The target is a DNA-binding transcriptional regulator of the MarR family, from Cupriavidus; the sequence shown may be one domain of it.

Target: MDKHDLIDSFDEEWSRVRPDLVTDHVLVLGRILRIRDLAMKASERWLAPHGITWDMFDMIATLRRTGPPFALNPSALSRALLLSSGAMTMRIDRVEKRGLVRREPDPHDRRGTLVVLTQQGLELADAVLTAHFKEANQLLDCLSATERASVAKSLRKILLKLEDPAGDAPANEG

Starting binder, a minibinder of 79 residues: MTEEEKRKKELYLDLADKLYEKVKEAARKDGLLYEIAQRIFYQFDDELGKRFDSLNEEEIVEIYEKYVKLLEKAIEASQ

This is the structural model for those sequences.
Amino acid sequence: MDKHDLIDSFDEEWSRVRPDLVTDHVLVLGRILRIRDLAMKASERWLAPHGITWDMFDMIATLRRTGPPFALNPSALSRALLLSSGAMTMRIDRVEKRGLVRREPDPHDRRGTLVVLTQQGLELADAVLTAHFKEANQLLDCLSATERASVAKSLRKILLKLEDPAGDAPANEG
Amino acid sequence: MTEEEKRKKELYLDLADKLYEKVKEAARKDGLLYEIAQRIFYQFDDELGKRFDSLNEEEIVEIYEKYVKLLEKAIEASQ
């Protein structure tokens, strides 16, 4: 028994008023856009219990992924977070104010600094990641493992085509 | 680390927190609006980061008020 969502209604309406048009994209792209909107709206909900903002989480997660000693210099952080050097300095100040990172002298560059996760920052990064991944996986509980793999594969095909600079990507195998 | 630099940094930290509260308000309404609000916030950080040494406290407040207005316009336009 298949439930009917609003996107099904849109597809049916368009098929009725313009039966001459191919509307298959409505079922796929319409759902992608709606899911993106709901996911963006929800992202603050999983951050709020931890008292941090997305930009702060982005920095501490980036540092966490580097492995011990969980450190990057500001230039490497700017590249990883796609920020200008000025914006990076401001963000480091905010995250440092909250005790989640600290600046340390860089042992390999006597004029440089490293941005390093504090113990509090490491614990917070792990707590947020654990909660977020658990909630994100629970959102997909309506799908079997096979369905999740199929959706991921299909979305990759679409993404590769859209990111192709030529715009009319060569025929994909698939 | 002058007293002026310290006051400017503390002012920035306070204003950034206030501006981001408006970004959170956008998130409660609409995912696209939230993305737009985050980009406006990043522009605020970028402008302040580039000009910080040359700005006085009044100019920092003026820049903050500009970005508050941009966020409010974006929220109104989402109607």

Everything below, structures and outcomes alike, is a prediction model's reading of the interface; nothing has been measured in a lab.

## Positions 12, 28 and 42

Does Y12R + R28Y + Y42E confer improved recognition of the target? Yes, predicted recognition improves, and all three changes carry forward. On helix 1, Y12 rests on the target's M90 and R94; R12 keeps M90 and adds a salt bridge to D93. Further along that helix, R28 hardly meets K41, while Y28 lies against R45. On helix 2, Y42 makes only slight contact, and E42 sits against L83. The new charge pairing at D93 probably helps, but the three changes arrive together, so none can claim the gain.

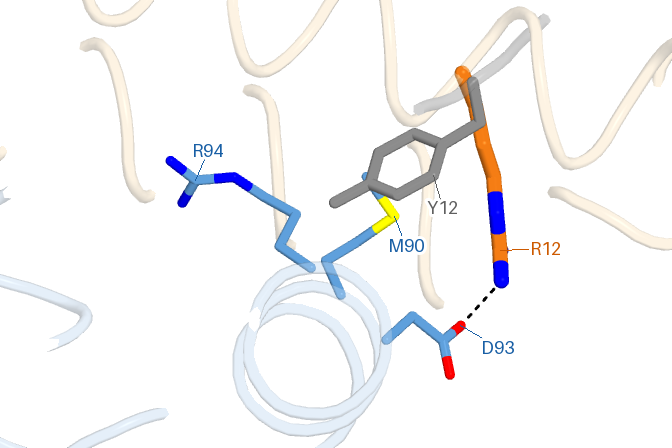
Y12R beside the target's M90, D93 and R94, with the old side chain gray, the new one orange and the target's residues blue. Only one of the repeated predictions is pictured each time, with dashes for its possible hydrogen bonds; a bond that most other predictions lack is treated as absent in the text.

## Position 38

Is there any binding benefit from Q38E? None; it's a predicted liability, and a large one. The running best keeps Q38. This helix 2 residue only grazes the target's E44, and in the mutant E38 only grazes R36. A negative charge near an arginine ought to be welcome, so these contacts don't explain the size of the loss.

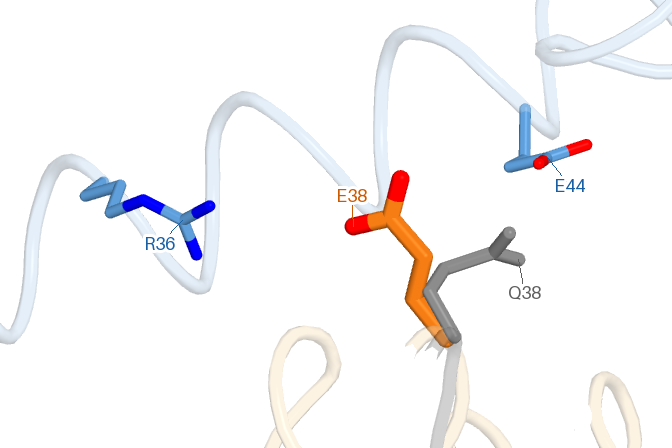
Q38E on the binder, near the target's R36 and E44.

## Positions 12, 17 and 46

Which direction does the predicted affinity for the target move with R12L + D17T + D46K? Sharply downward, so the running best stands. In it, R12 pairs with the target's D93, D17 forms salt bridges with R94 and R98, and D46, on helix 2, hydrogen-bonds to S84. The model can't settle the mutant against the target, so there are no new contacts to read. L12 and T17 carry no charge and can't form those salt bridges, which is a likely part of the loss.

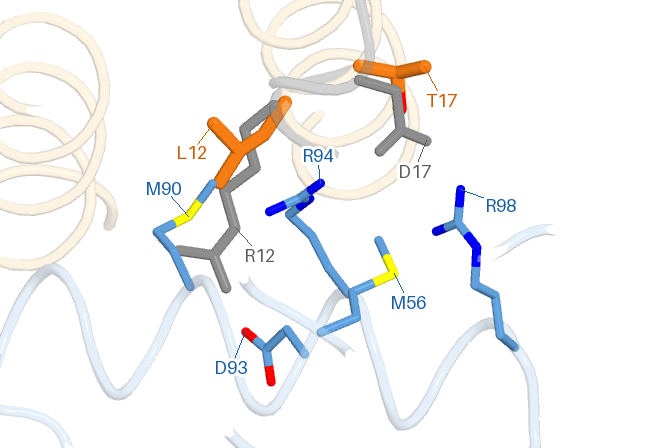
R12L and D17T laid onto the earlier design's pose, with the target's M56, M90, D93, R94 and R98.

## Positions 13, 32 and 41

Is L13M + L32I + F41W likely to make the binder stickier toward the target? No, it is predicted to be far less sticky, and nothing carries forward. L13, on helix 1, lies against the target's D93 and K97. L32, in the loop, offers a backbone hydrogen bond to K41. F41, on helix 2, covers R94. All three replacements stay nonpolar, yet the model finds no dependable placement for the mutant. The old contacts don't say which change matters most.

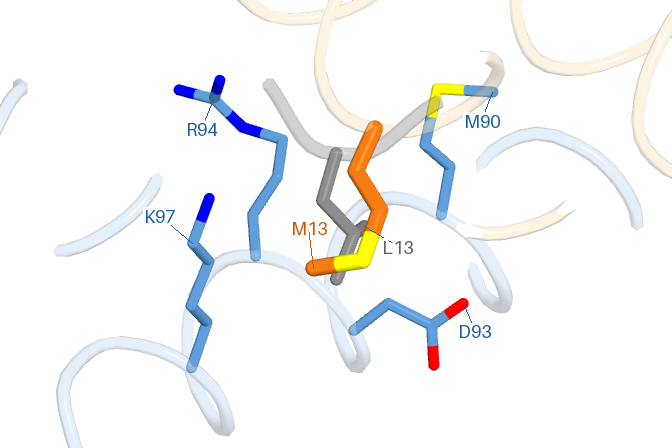
L13M, with the target's M90, D93, R94 and K97.

## Position 13, alone

Does L13A confer improved recognition of the target? No, predicted recognition worsens badly, and L13 stays. Here the change is on its own, so the loss belongs to it. Leucine spans the target's D93 and K97; alanine is much smaller and probably can't fill the same space. The mutant's pose is too uncertain to show what A13 does instead.

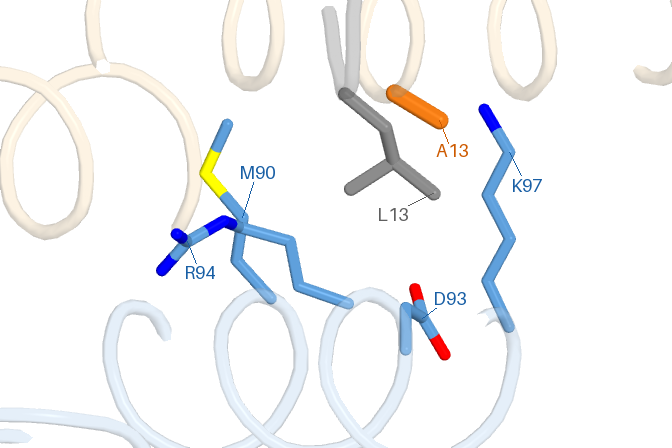
L13A, with the target's M90, D93, R94 and K97.

## Positions 13, 27 and 48

Is there any binding benefit from L13R + A27V + L48Y? None; the mutant is a severe predicted liability and is set aside. In the running best, L13 sits on the target's D93 and K97, A27 on helix 1 meets K41 through both packing and a backbone hydrogen bond, and L48 on helix 2 covers M90. No trustworthy pose replaces these. R13 would bring a positive charge toward K97, a plausible source of repulsion, though the other two changes may share the blame.

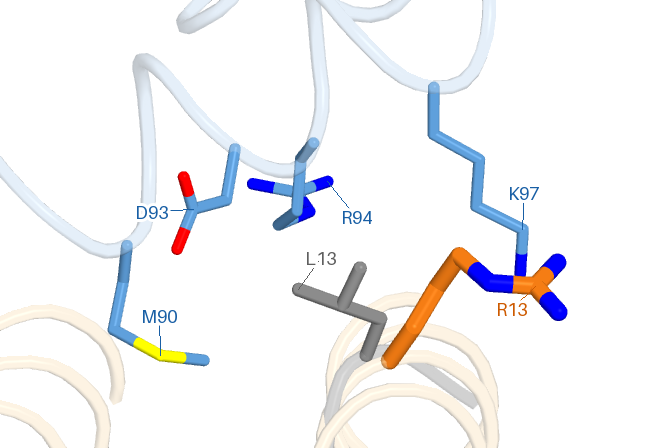
L13R laid onto the earlier design's pose, with the target's M90, D93, R94 and K97.

## Position 41, alone

Which direction does the predicted affinity for the target move with F41K? Downward, by a large step, so F41 stays. The phenylalanine lies on the target's R94. K41 leaves that arginine and forms a salt bridge with D55 instead, while Y20, on helix 1, loses its packing on E44 and D55. The new charge pair apparently doesn't make up for the lost aromatic contact.

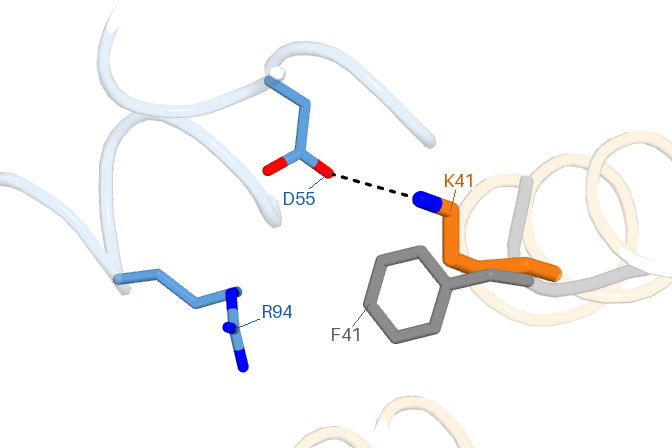
F41K, with the target's D55 and R94.

## Positions 27, 32, 42 and 46

Is A27S + L32Q + E42K + D46N likely to make the binder stickier toward the target? No, it is predicted to be much less sticky, and the running best is unchanged. There, A27 and L32 give backbone hydrogen bonds to the target's K41, E42 sits against L83, and D46 hydrogen-bonds to S84. The mutant has no reliable pose. Asparagine can still hydrogen-bond, and backbone bonds don't depend directly on the side chain, so the contacts leave this result largely unexplained.

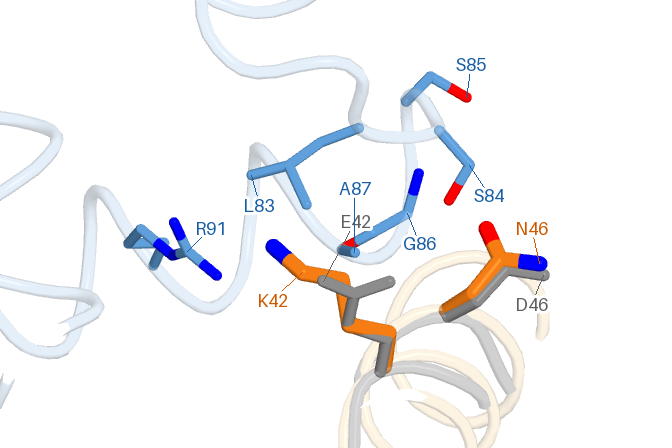
E42K and D46N laid onto the earlier design's pose, with the target's L83, S84, S85, G86, A87 and R91.

## Positions 13, 34, 45 and 46

Does L13I + Y34Q + D45A + D46E confer improved recognition of the target? No, predicted recognition is far worse, and none of the four is kept. I13 still covers the target's D93 and K97, and A45 still rests on A87 and M90. E46 trades a hydrogen bond to S84 for one to the backbone of G86. The clearest difference is on helix 2 at position 34: Y34 packs on M40, K41 and E44 and hydrogen-bonds to E44, whereas Q34 keeps only M40 and gains a hydrogen bond to R36. Losing the aromatic ring is a likely cost, but not an isolated one.

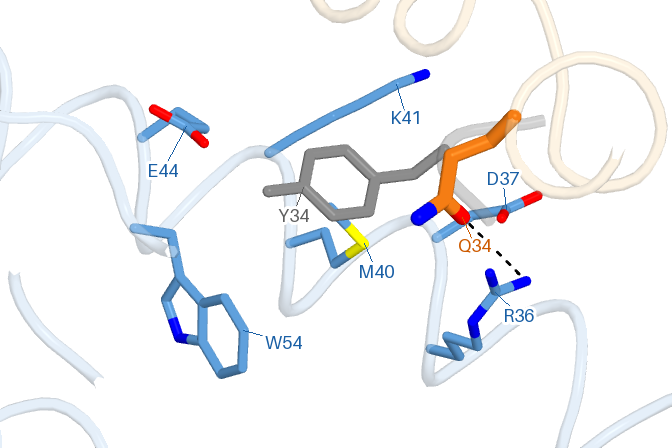
Y34Q, with the target's R36, D37, M40, K41, E44 and W54.

## Positions 27, 34, 35 and 45

Is there any binding benefit from A27D + Y34H + E35W + D45Y? None; it's a heavy predicted liability, and the running best holds. A27 and Y34 work around the target's K41, E35 on helix 2 lies against R36, and D45 rests on A87 and M90. The mutant's placement is too unsure to interpret. W35 gives up a negative charge beside R36, which may hurt, but four changes together hide their separate effects.

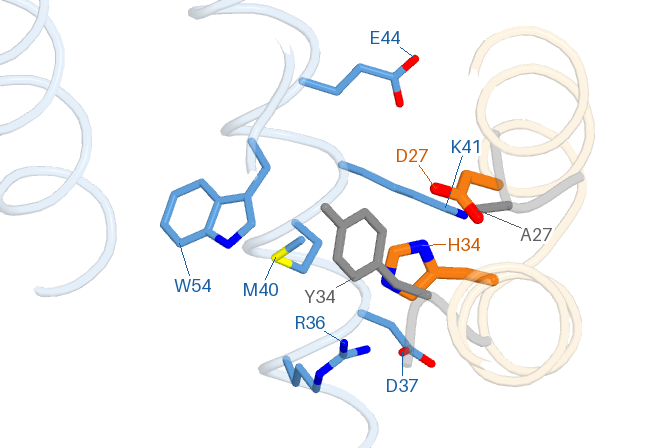
Y34H and A27D, with the target's R36, D37, M40, K41, E44 and W54.

## Position 45, alone

Which direction does the predicted affinity for the target move with D45T? Upward, and T45 joins the running best. Aspartate and threonine both sit on the target's A87 and M90. Threonine does so without a charge, which probably suits these two nonpolar neighbors better. The gain comes even though A27 and Y34 lose their backbone hydrogen bonds to K41 and D37.

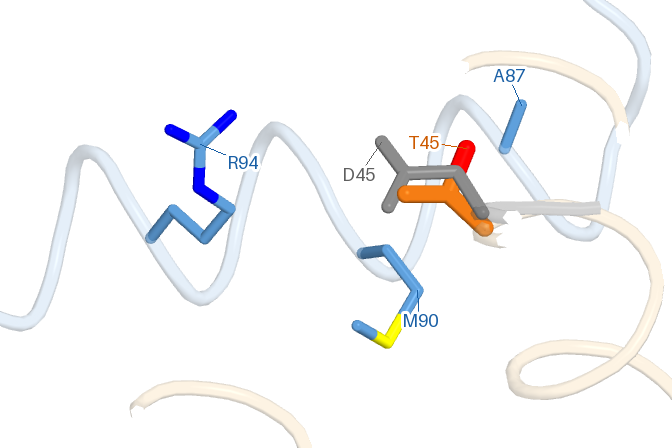
D45T, with the target's A87, M90 and R94.

## Position 14

Is D14E likely to make the binder stickier toward the target? No, its stickiness is predicted to be about the same, and the running best keeps D14. This helix 1 aspartate forms a salt bridge with the target's K97. E14 has the same charge on a longer side chain but makes no steady contact. That the loss costs so little suggests this salt bridge contributes only modestly.

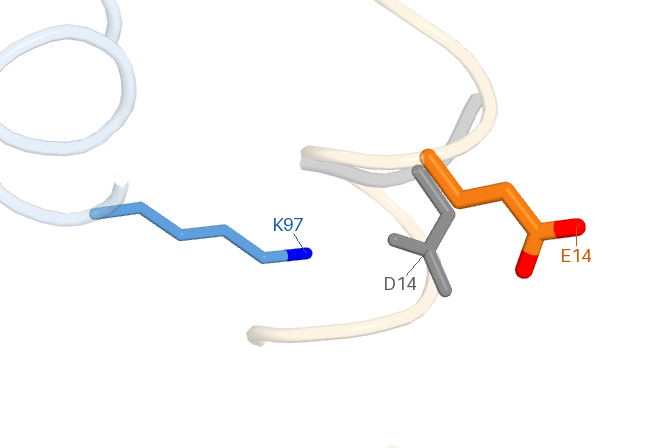
D14E, with the target's K97.

## Positions 41, 45 and 46

Does F41S + T45M + D46T confer improved recognition of the target? No, predicted recognition is much worse, and all three changes are dropped. F41 covers the target's R94, T45 rests on A87 and M90, and D46 hydrogen-bonds to S84. The model commits to no pose for the mutant. Serine is small and has no aromatic ring to lay on R94, a probable weakness, though the trio can't be untangled.

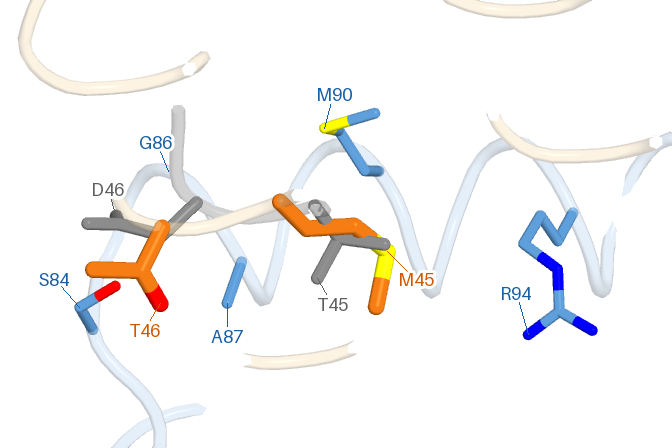
T45M and D46T, with the target's S84, G86, A87, M90 and R94.

## Positions 13, 20, 28 and 30

Is there any binding benefit from L13I + Y20K + Y28R + D30E? None; it's a predicted liability, plain rather than severe, and the running best stays. I13 matches L13's contacts on the target's D93, R94 and K97. K20 forms salt bridges with E44 and D55 but packs only on T53, where Y20 covers all three. Y28 lies on E44 and R45, while R28 scarcely meets R45, perhaps because like charges repel. The loop's E30 finds no steady partner.

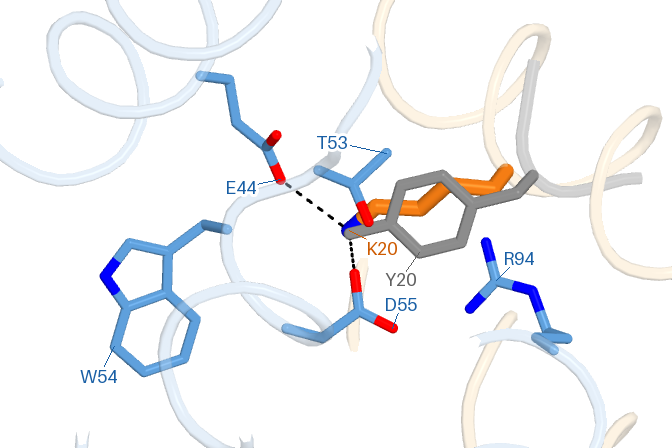
Y20K, with the target's E44, T53, W54, D55 and R94.

## Positions 13, 38, 45 and 52

Which direction does the predicted affinity for the target move with L13F + Q38D + T45D + F52Y? Steeply downward, so nothing carries forward. L13 and T45 hold the main contacts here, on the target's D93, R94 and K97 and on A87 and M90. Q38 touches M40 and W54 only lightly, and F52 has no steady contact. No firm pose emerges for the mutant. D45 restores the charge beside A87 and M90 that the binder does better without, a likely part of the loss.

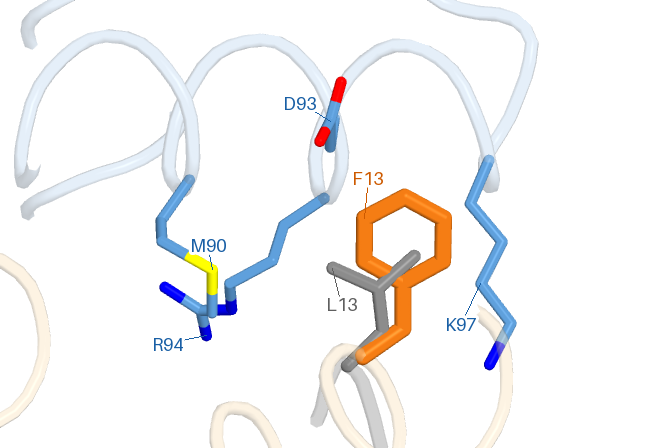
L13F laid onto the earlier design's pose, with the target's M90, D93, R94 and K97.

## Positions 28, 33, 38 and 78

Is Y28F + L33P + Q38E + S78A likely to make the binder stickier toward the target? Yes, it is predicted to be stickier, and all four changes enter the running best. F28 moves onto the target's M40, K41 and E44. P33, in the loop, just reaches D37. E38 now forms a salt bridge with R36, an attraction of opposite charges that may help. A78, on helix 3, touches nothing, as S78 did. Q38E alone fared far worse in an earlier background, so its value seems to depend on its surroundings.

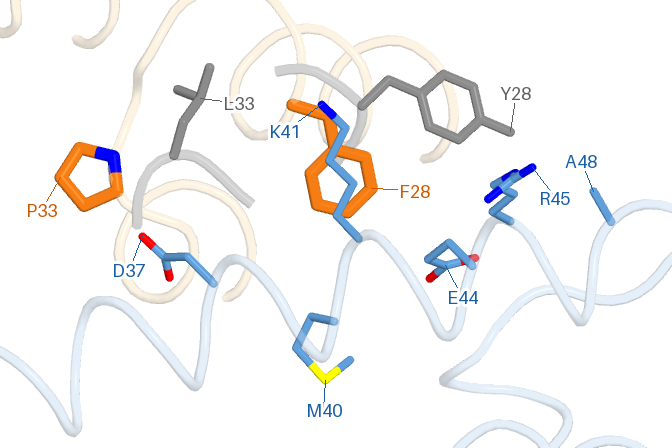
Y28F and L33P, with the target's D37, M40, K41, E44, R45 and A48.

## Position 10

Does E10D confer improved recognition of the target? No; predicted recognition is essentially unaffected, and the running best keeps E10. On helix 1, glutamate and aspartate alike make only passing contact with the target's K97. The charge is the same and the contact slight, which fits so small an effect.

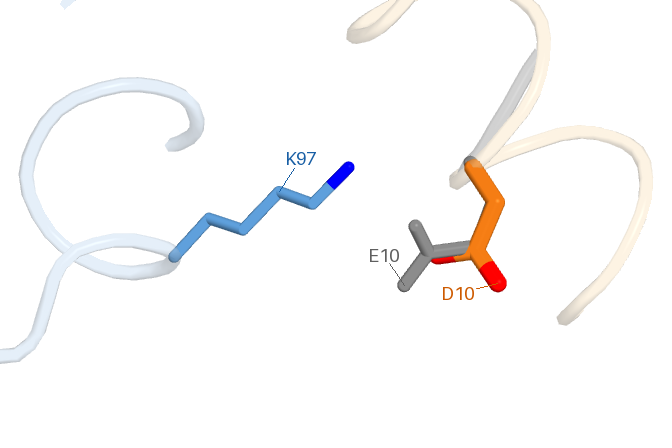
E10D, with the target's K97.

The overall best is therefore the design that took in Y28F + L33P + Q38E + S78A, on top of the earlier gains. It is predicted to be far better than the start.

Overall best binder: MTEEEKRKKELRLDLADKLYEKVKEAAFKDGLPYEIAERIFEQFTDELGKRFDSLNEEEIVEIYEKYVKLLEKAIEAAQ

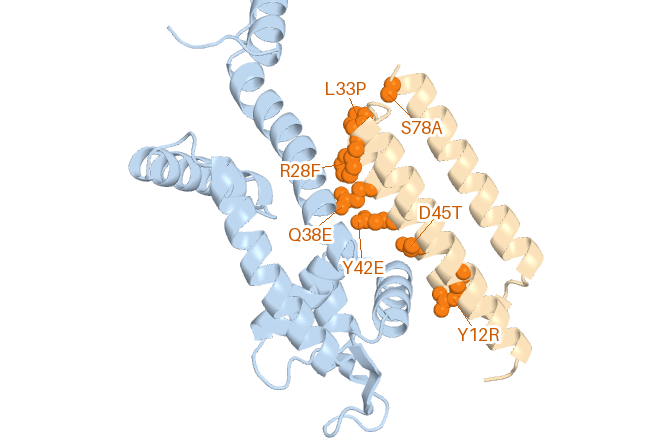
The whole final complex, target pale blue and binder pale orange, with the side chains that differ from the start shown as orange spheres.

## What this target wants from a binder

The predictions favor a leucine at position 13, against the target's M90, D93, R94 and K97. Alanine alone fails there, and no mutant with another residue at 13 wins, though those came with other changes. They also favor an aromatic ring at 41, over R94: lysine alone fails, and tryptophan and serine fail in company.

Around these, charges should match. R12 faces D93, and D17 faces R94 and R98. E38 can pair with R36, but only in a suitable background. D14's link to K97 looks dispensable. Position 45 wants a small uncharged side chain on A87 and M90; threonine is the one supported on its own.

Keeping Y34, D46 and A27 is the cautious choice, since every mutant that alters them does far worse, always alongside other changes. At 28, an aromatic residue appears in both winning combinations, and a return to arginine appears in a losing one.

What to avoid, as far as the predictions go, is shrinking L13, replacing F41's ring with a charge, or placing a charge beside A87 and M90.